# Designing a minibinder against an Acidobacteriota PDZ domain-containing protein

The surface covered by this binder consists mainly of two helical stretches, far apart in sequence, and the loops flanking the first. It belongs to a PDZ domain-containing protein from an Acidobacteriota bacterium.

The target sequence, which may be one domain of that protein: MPRRNAASRRIGLPGITELRAGEEVIRVNNSRIPHRKILAALEAGWKNEQPGGLVEIYRTRVMPVKTRTIQLLGHKSSPRIVNTLLGYEVQAAYKRVHCPDIVTARYLKLFTEIGCRSIRIPYDPTVTAGLLPAMEASVERVRSGVARLFPENRAVRTYVLRRIYRCLRDQLRKLQPAPPAAPAAEDEP

The starting binder, 66 residues long with three helices: EEEEEEEGESKEERERREALQLMEQAGILAMIFGSISGFKTFLKALDLSPENEKLVLEAFEEAKAQ

The predicted pose of the binder on its target:
């Protein structure tokens, strides 16, 4: 029932394209475990937040302090930071967000890479700066682990990483304040 | 629960070989999973025998302790 443009993205599973009776499962890496089964298992294991990971840091160290909400570029972006005369920009695809300092730019780049649509950032940039190394390291550990787990198949690595990023986004979204139960009072949604 | 595998390898032998591969990758998997709970859920979805699952979990715990 996906009615949006992303409804068919799940067909990116290449493994079952050519089956004959008795033909082998598709090799995902050197283990011969079916690609589809590994992907489902990874998502199942990542359904909950990981200790020491990004979501735990966000929940325990960002959410309790004074923060503001920033709108991000959304998923499917490959963000980069560009220096400008007025500071920094986080760019992805054809969109950009101005940042007054490198700390803000790194923070936004991290969550833009994950594909979040919005995120809270501490008002105090020294808090953000103190958290960034651990936040970046947690995501880099996942990227590195996925790359080493599937060393011979870039398409699989990319797909697996995007599925883990989806789990991260879902966990982060659960931390957002619940919207009002009813639409803004008397307005019809 | 399928059926026939490659000649010379039973379903149990294949599962054991796959478990040994996961044990060898325990350090890499420890980079991906932050908790033993998430890793246990991952392993259950792979449908390994309880015996092989336990061996892989022990390797993961050892890798995490480092």
């Amino acid at each position: 029932m996906p009615r949006r443009n992303a409804a068919s993205r799940r067909i990116g599973l290449p493994g079952i394209t050519e089956l004959r009776a008795g033909e082998e499962v598709i090799r995902v890496n050197n283990s011969r475990i079916p690609h589809r089964k590994i992907l489902a298992a990874l998502e199942a294991g990542w359904k909950n937040e990981q200790p020491g990971g990004l979501v735990e840091i966000y929940r325990t160290r960002v959410m309790p302090v004074k923060t503001r909400t920033i709108q991000l570029l959304g998923h499917k972006s490959s963000p980069r930071i560009v220096n400008t005369l007025l500071g920094y920009e986080v760019q992805a695809a054809y969109k950009r967000v101005h940042c007054p300092d490198i700390v803000t730019a790194r923070y936004l780049k991290l969550f833009t890479e994950i594909g979040c649509r919005s995120i809270r950032i501490p008002y105090d940039p020294t808090v953000t700066a103190g958290l960034l190394p651990a936040m970046e390291a947690s995501v880099e550990r996942v990227r590195s682990g996925v790359a080493r787990l599937f060393p011979e198949n870039r398409a699989v690595r990319t797909y697996v990483l995007r599925r883990i990023y989806r789990c991260l986004r879902d966990q982060l979204r659960k931390l957002q304040p619940a919207p009002p139960a009813a639409p803004a009072a008397e307005d019809e949604p | 629960e399928e059926e026939e595998e490659e000649e010379g390898e039973s379903k149990e032998e294949r599962e054991r070989r796959e478990a040994l591969q996961l044990m060898e990758q325990a350090g890499i998997l420890a980079m991906i999973f932050g908790s033993i709970s998430g890793f246990k859920t991952f392993l259950k979805a792979l449908d390994l025998s309880p015996e092989n699952e336990k061996l892989v979990l022990e390797a993961f715990e050892e890798a995490k302790a480092q």

All structures and effects on binding described here come from computation, and none from experiment. Each design is compared with its parent, the best design up to that point.

## The connecting loop

Problem: G34P changes the binder's loop between helices 1 and 2. What does this do to predicted binding?

Solution: It is expected to enhance affinity greatly. Gly34 makes a backbone hydrogen bond to target Gln50, whereas Pro34 rests against target Trp46, Glu49 and Gly52. The pose shifts: binder Leu22 reaches target Ile33, binder Met31 reaches target Arg148, and binder Ser35 leaves target Pro51 and hydrogen-bonds to Glu49. Binder Leu29 and Ile32 lose their packing with target Leu149 and Trp46, respectively. Proline probably helps by stiffening the loop and offering a nonpolar ring to the tryptophan. This design becomes the parent.

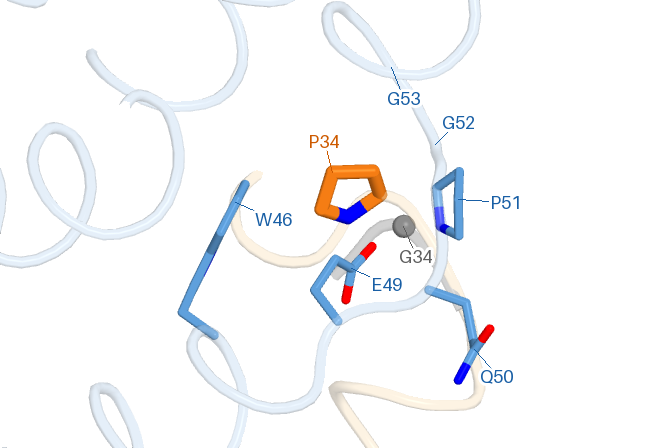
G34P, with the old residue in gray, the new one in orange, and target Trp46, Glu49, Gln50, Pro51 and Gly52 in blue. Only one of the repeated predictions is pictured each time, with dashes for its possible hydrogen bonds; the description keeps to bonds found in a majority of the models.

Problem: What follows when the same loop receives P34Y and S35K together?

Solution: The design is far less likely to bind, by the model. The parent uses these positions for the proline contacts and the hydrogen bonds to target Glu49, and the variant cannot be placed reliably on the target. Lysine might seem a good partner for glutamate, but two large side chains may not fit this turn. Neither substitution can be blamed alone.

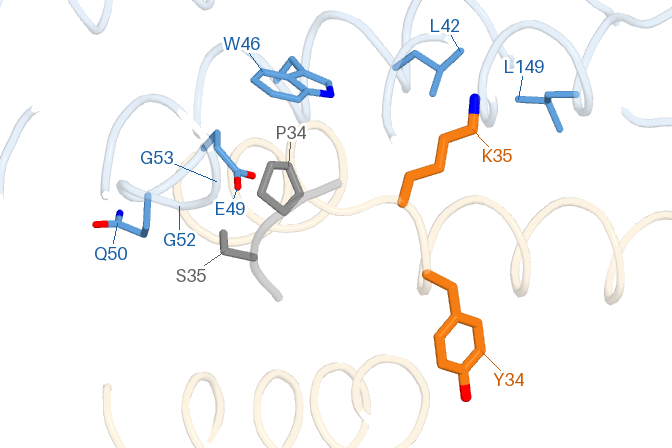
P34Y and S35K laid onto the parent's pose, near target Trp46, Glu49, Gln50 and Gly52.

## The loop and its flanking helices

Problem: F42S replaces an aromatic ring in binder helix 2 with a small polar group. How does the design fare?

Solution: A large reduction in affinity is expected. Phe42 lies against target Ala41 and Leu42, and with serine the model finds no convincing bound arrangement. Serine is probably too short and too polar to cover this hydrophobic patch.

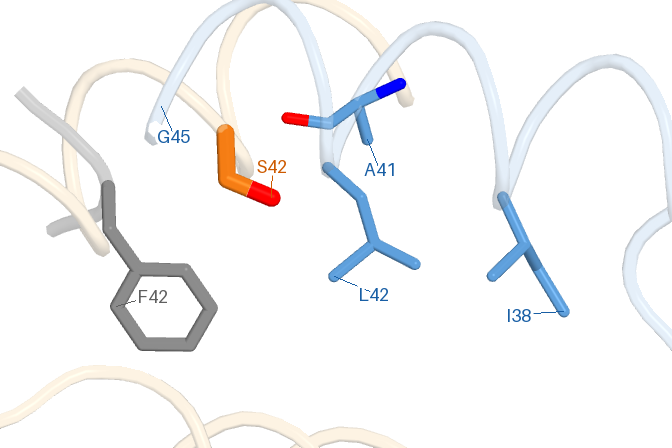
F42S beside target Ile38, Ala41, Leu42 and Gly45.

Problem: What is the effect of I28G, which removes a side chain from binder helix 1?

Solution: It is expected to reduce affinity. Ile28 sits against target Gly145, Arg148 and Leu149, which glycine only grazes. Binder Leu29 regains target Leu149, and binder Ile32 takes over from Pro34 in packing against target Trp46. The smaller contact surface and glycine's tendency to loosen helices may both contribute.

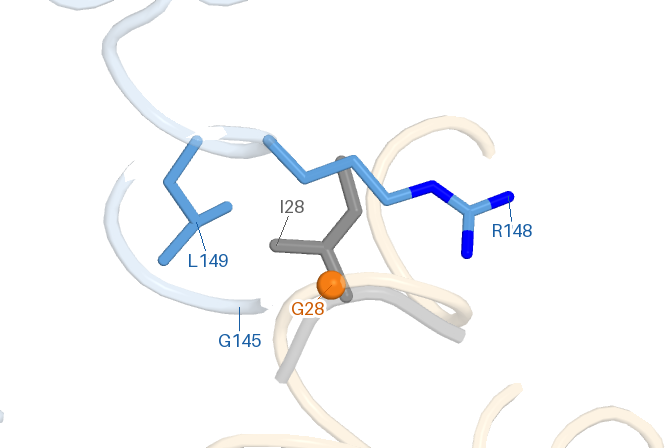
I28G opposite target Gly145, Arg148 and Leu149.

Problem: F42E puts a negative charge in binder helix 2. How does it compare with the parent?

Solution: By the model, binding is much less likely. The ring's contacts with target Ala41 and Leu42 give way to an uncertain placement of the whole binder. Glutamate is longer than serine yet also fares badly, which suggests that the patch needs nonpolar bulk as well as reach.

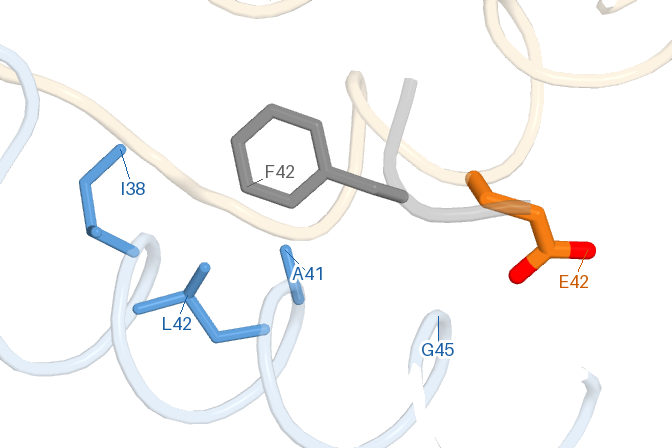
F42E laid onto the parent's pose, with target Ile38, Ala41, Leu42 and Gly45.

Problem: Back in the binder's loop, what does S35E do?

Solution: It is expected to reduce affinity sharply. Ser35 hydrogen-bonds to target Glu49 through both backbone and side chain. Glu35 loses these bonds and leans on target Pro51, while binder Leu29 picks up target Leu149. A small hydroxyl probably suits Glu49 better than a long acidic side chain, which may also repel it.

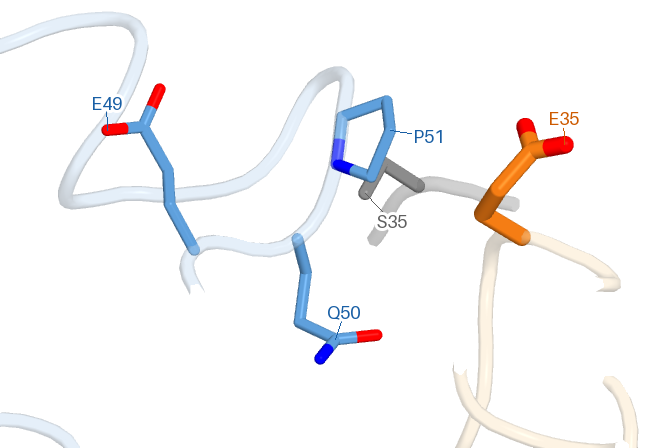
S35E near target Glu49, Gln50 and Pro51.

Problem: I28T places a smaller, more polar branched residue in binder helix 1. What is predicted?

Solution: The model makes this design less likely to bind. Thr28 keeps isoleucine's partners, target Gly145, Arg148 and Leu149, and binder Ile32 gains packing with target Trp46, so the contacts do not explain the decline. One possibility is that threonine, like glycine, supports a helix less well.

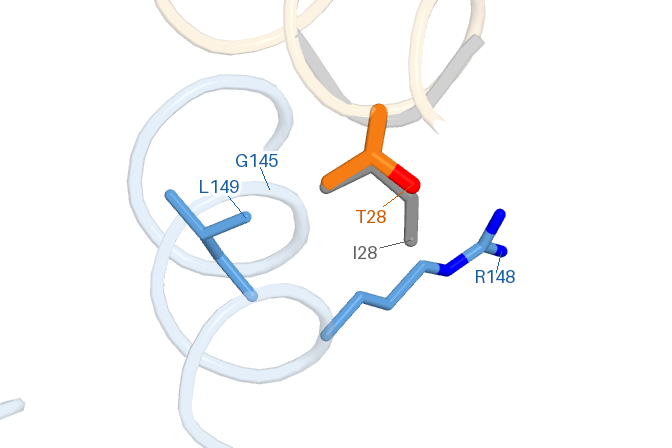
I28T facing target Gly145, Arg148 and Leu149.

Problem: How do Q21Y and I28N, both in binder helix 1, act together?

Solution: The pair is expected to enhance affinity. Gln21 hardly reaches target Ser31, Arg32 and Ile33, but Tyr21 settles against that loop. Asn28 retains only target Arg148 among isoleucine's partners, and binder Phe42 adds target Ile38. The broad tyrosine ring plausibly outweighs the contact lost at position 28, although neither substitution is tested alone. Both join Pro34 in the new parent.

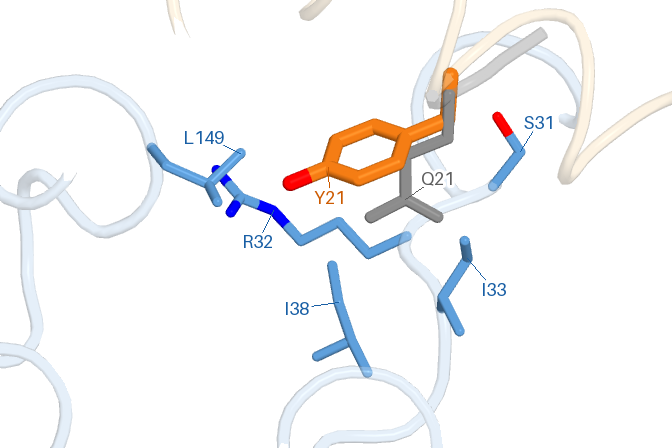
Q21Y with the earlier binder laid onto the variant's pose, beside target Ser31, Arg32 and Ile33.

## The periphery

Problem: E51I exchanges a charge for a hydrophobic side chain in binder helix 3. What happens?

Solution: Expected affinity is about the same. Neither glutamate nor isoleucine makes a lasting contact with the target, which probably explains the indifference. The parent is kept.

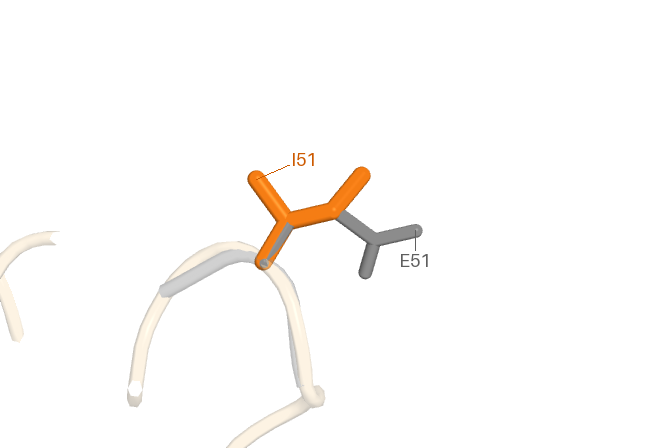
E51I, with no target residue close enough to be drawn.

Problem: What comes of combining E5A, in the binder's N-terminal loop, with E62K in helix 3?

Solution: The design is about as likely to bind as its parent, by the model. Neither position engages the target steadily before or after, so making them less negative appears to matter little. Neither substitution is carried forward.

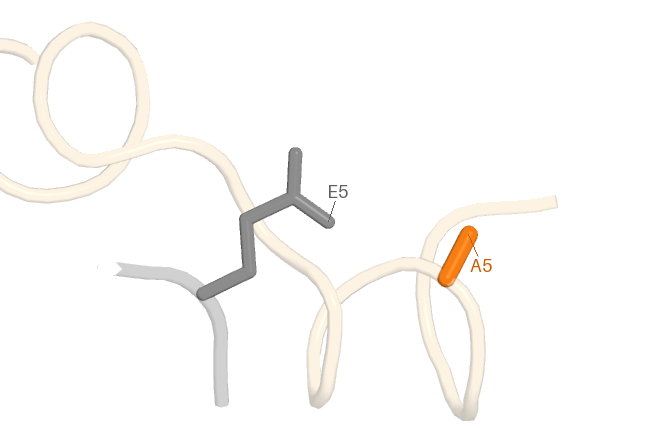
E5A, with no target residue within drawing range.

## Across the binding face

Problem: L29F enlarges a hydrophobic side chain in binder helix 1. How does predicted affinity respond?

Solution: It is expected to stay essentially unchanged. Leu29 only brushes target Leu42 and Leu149, while Phe29 makes fuller contact with Leu149. However, backbone hydrogen bonds disappear between binder Ile32 and target Trp46, and between binder Leu46 and target Lys37. The gain and the losses may cancel, and the parent stays.

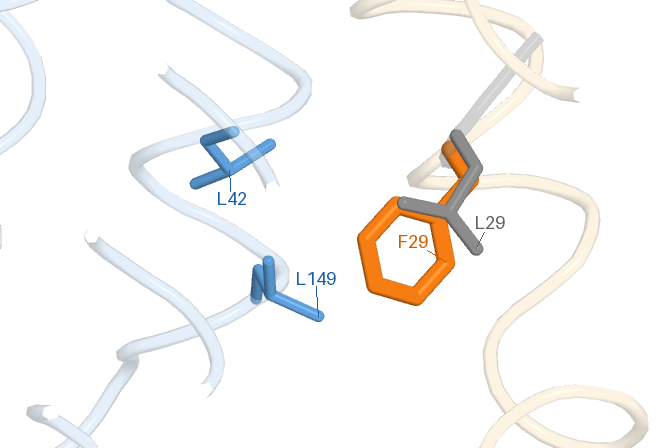
L29F next to target Leu42 and Leu149.

Problem: G38V and A45M enlarge two small residues in binder helix 2. What is the result?

Solution: Binding becomes far less likely, by the model. In the parent, Gly38 skims target Gly45, Asn48 and Glu49, and Ala45 rests on target Ala41. The variant has no trustworthy bound pose. The helices probably approach too closely for the added bulk, though either substitution or both could be responsible.

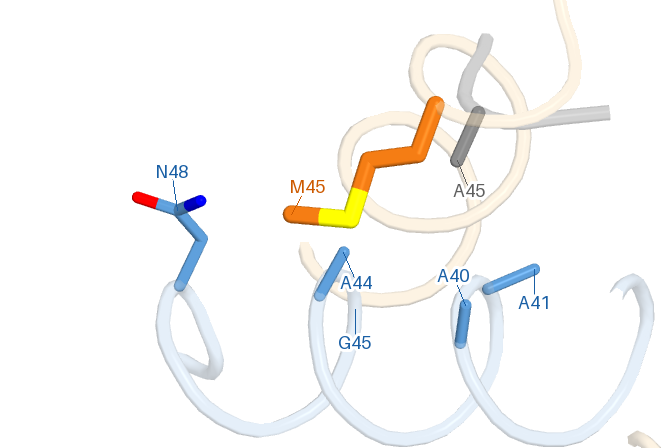
A45M laid onto the parent's pose, near target Ala40, Ala41, Ala44 and Gly45.

Problem: In binder helix 1, Y21Q restores glutamine and N28V introduces a branched nonpolar residue. How does this pair fare?

Solution: It is expected to reduce affinity. Tyrosine's packing against target Ser31, Arg32 and Ile33 is lost, and Gln21 instead touches target Asn30 and hydrogen-bonds to its backbone. Val28 keeps target Arg148 and recovers Gly145 and Leu149. A decline despite that recovery supports a role for the tyrosine ring, but valine's own effect is not separated.

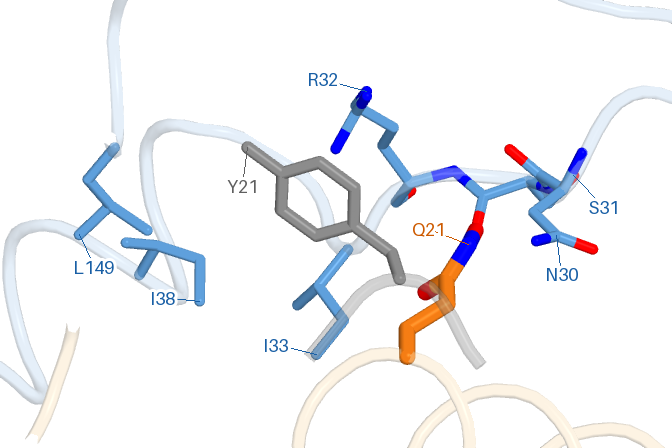
Y21Q beside target Asn30, Ser31, Arg32 and Ile33.

Problem: What happens when E18W and L29W add two tryptophans to binder helix 1?

Solution: The model finds binding less likely. Glu18 touches target Ile33 and forms a salt bridge with target Lys37. Trp18 covers both, along with target Pro34, but cannot pair charges. Trp29 reaches target Ile38 and Leu149, and binder Asn28 also gains Leu149. As with L29F, the backbone hydrogen bonds to target Trp46 and Lys37 vanish. The extra packing apparently fails to repay the lost polar interactions, though each substitution's share is unknown.

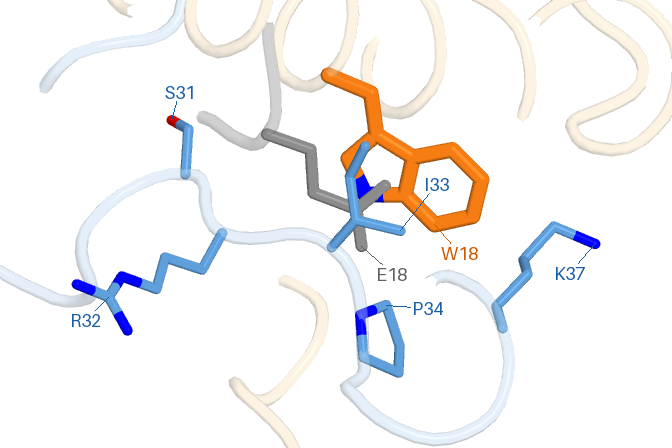
E18W near target Ile33, Pro34 and Lys37.

Problem: F33K replaces an aromatic residue with a positive one in the binder's connecting loop. What is predicted?

Solution: It is expected to reduce affinity greatly. Phe33 nestles against target Leu42, Gly45 and Trp46, and with lysine the model cannot settle on a complex. Lysine lacks the ring's flat surface, and burying its charge in this nonpolar site is probably costly.

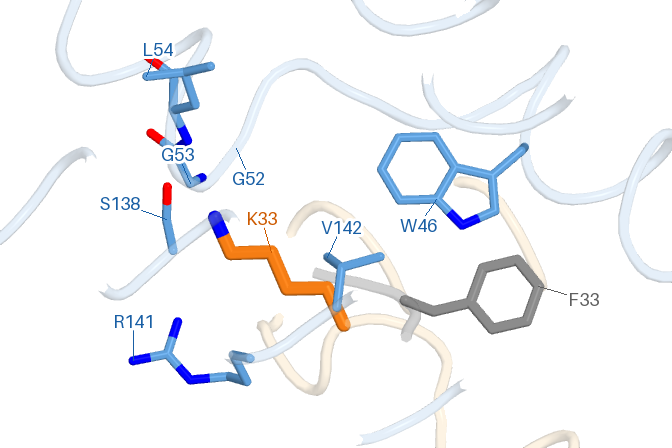
F33K laid onto the parent's pose, with target Trp46, Gly52, Gly53, Arg141 and Val142.

## The whole interface

The best design carries Q21Y, I28N and G34P. Its interface is predicted with confidence, and by the model it is far more likely to bind than the starting binder.

Its sequence: EEEEEEEGESKEERERREALYLMEQAGNLAMIFPSISGFKTFLKALDLSPENEKLVLEAFEEAKAQ

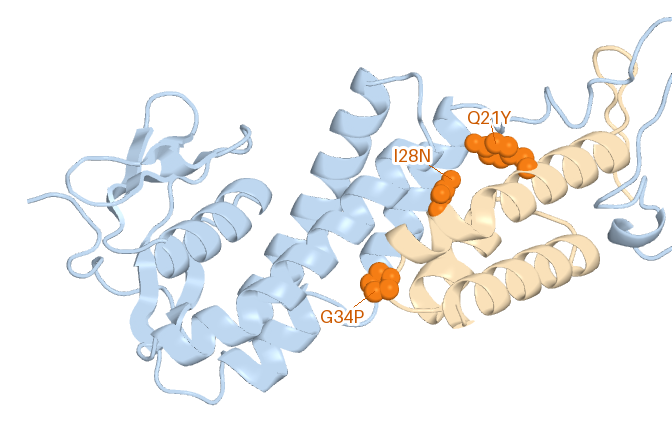
The final complex, with the target in pale blue, the binder in pale orange and the side chains changed by Q21Y, I28N and G34P as orange spheres.

The predictions favor a binder that covers the target helix from Ile38 to Trp46 with large nonpolar side chains, here binder Phe33 and Phe42. In the binder's loop they favor proline at 34, against target Trp46, and a small hydrogen-bonding residue at 35, toward target Glu49. Binder Met31 and Ile32 cover the helix around target Gly145, but their requirements are untested.

Paired substitutions give less certain support for an aromatic ring at binder position 21, an acid at 18 facing target Lys37, and small residues at 38 and 45. At binder position 28, isoleucine is preferred to glycine or threonine, while asparagine is accommodated alongside Tyr21.

The predictions argue against replacing either phenylalanine with a polar or charged residue, placing long charged side chains at 35, and crowding the contact face of helix 2. They show no benefit from changing the charges tried outside the interface, or from gaining packing at the price of the backbone hydrogen bonds to target Lys37 and Trp46.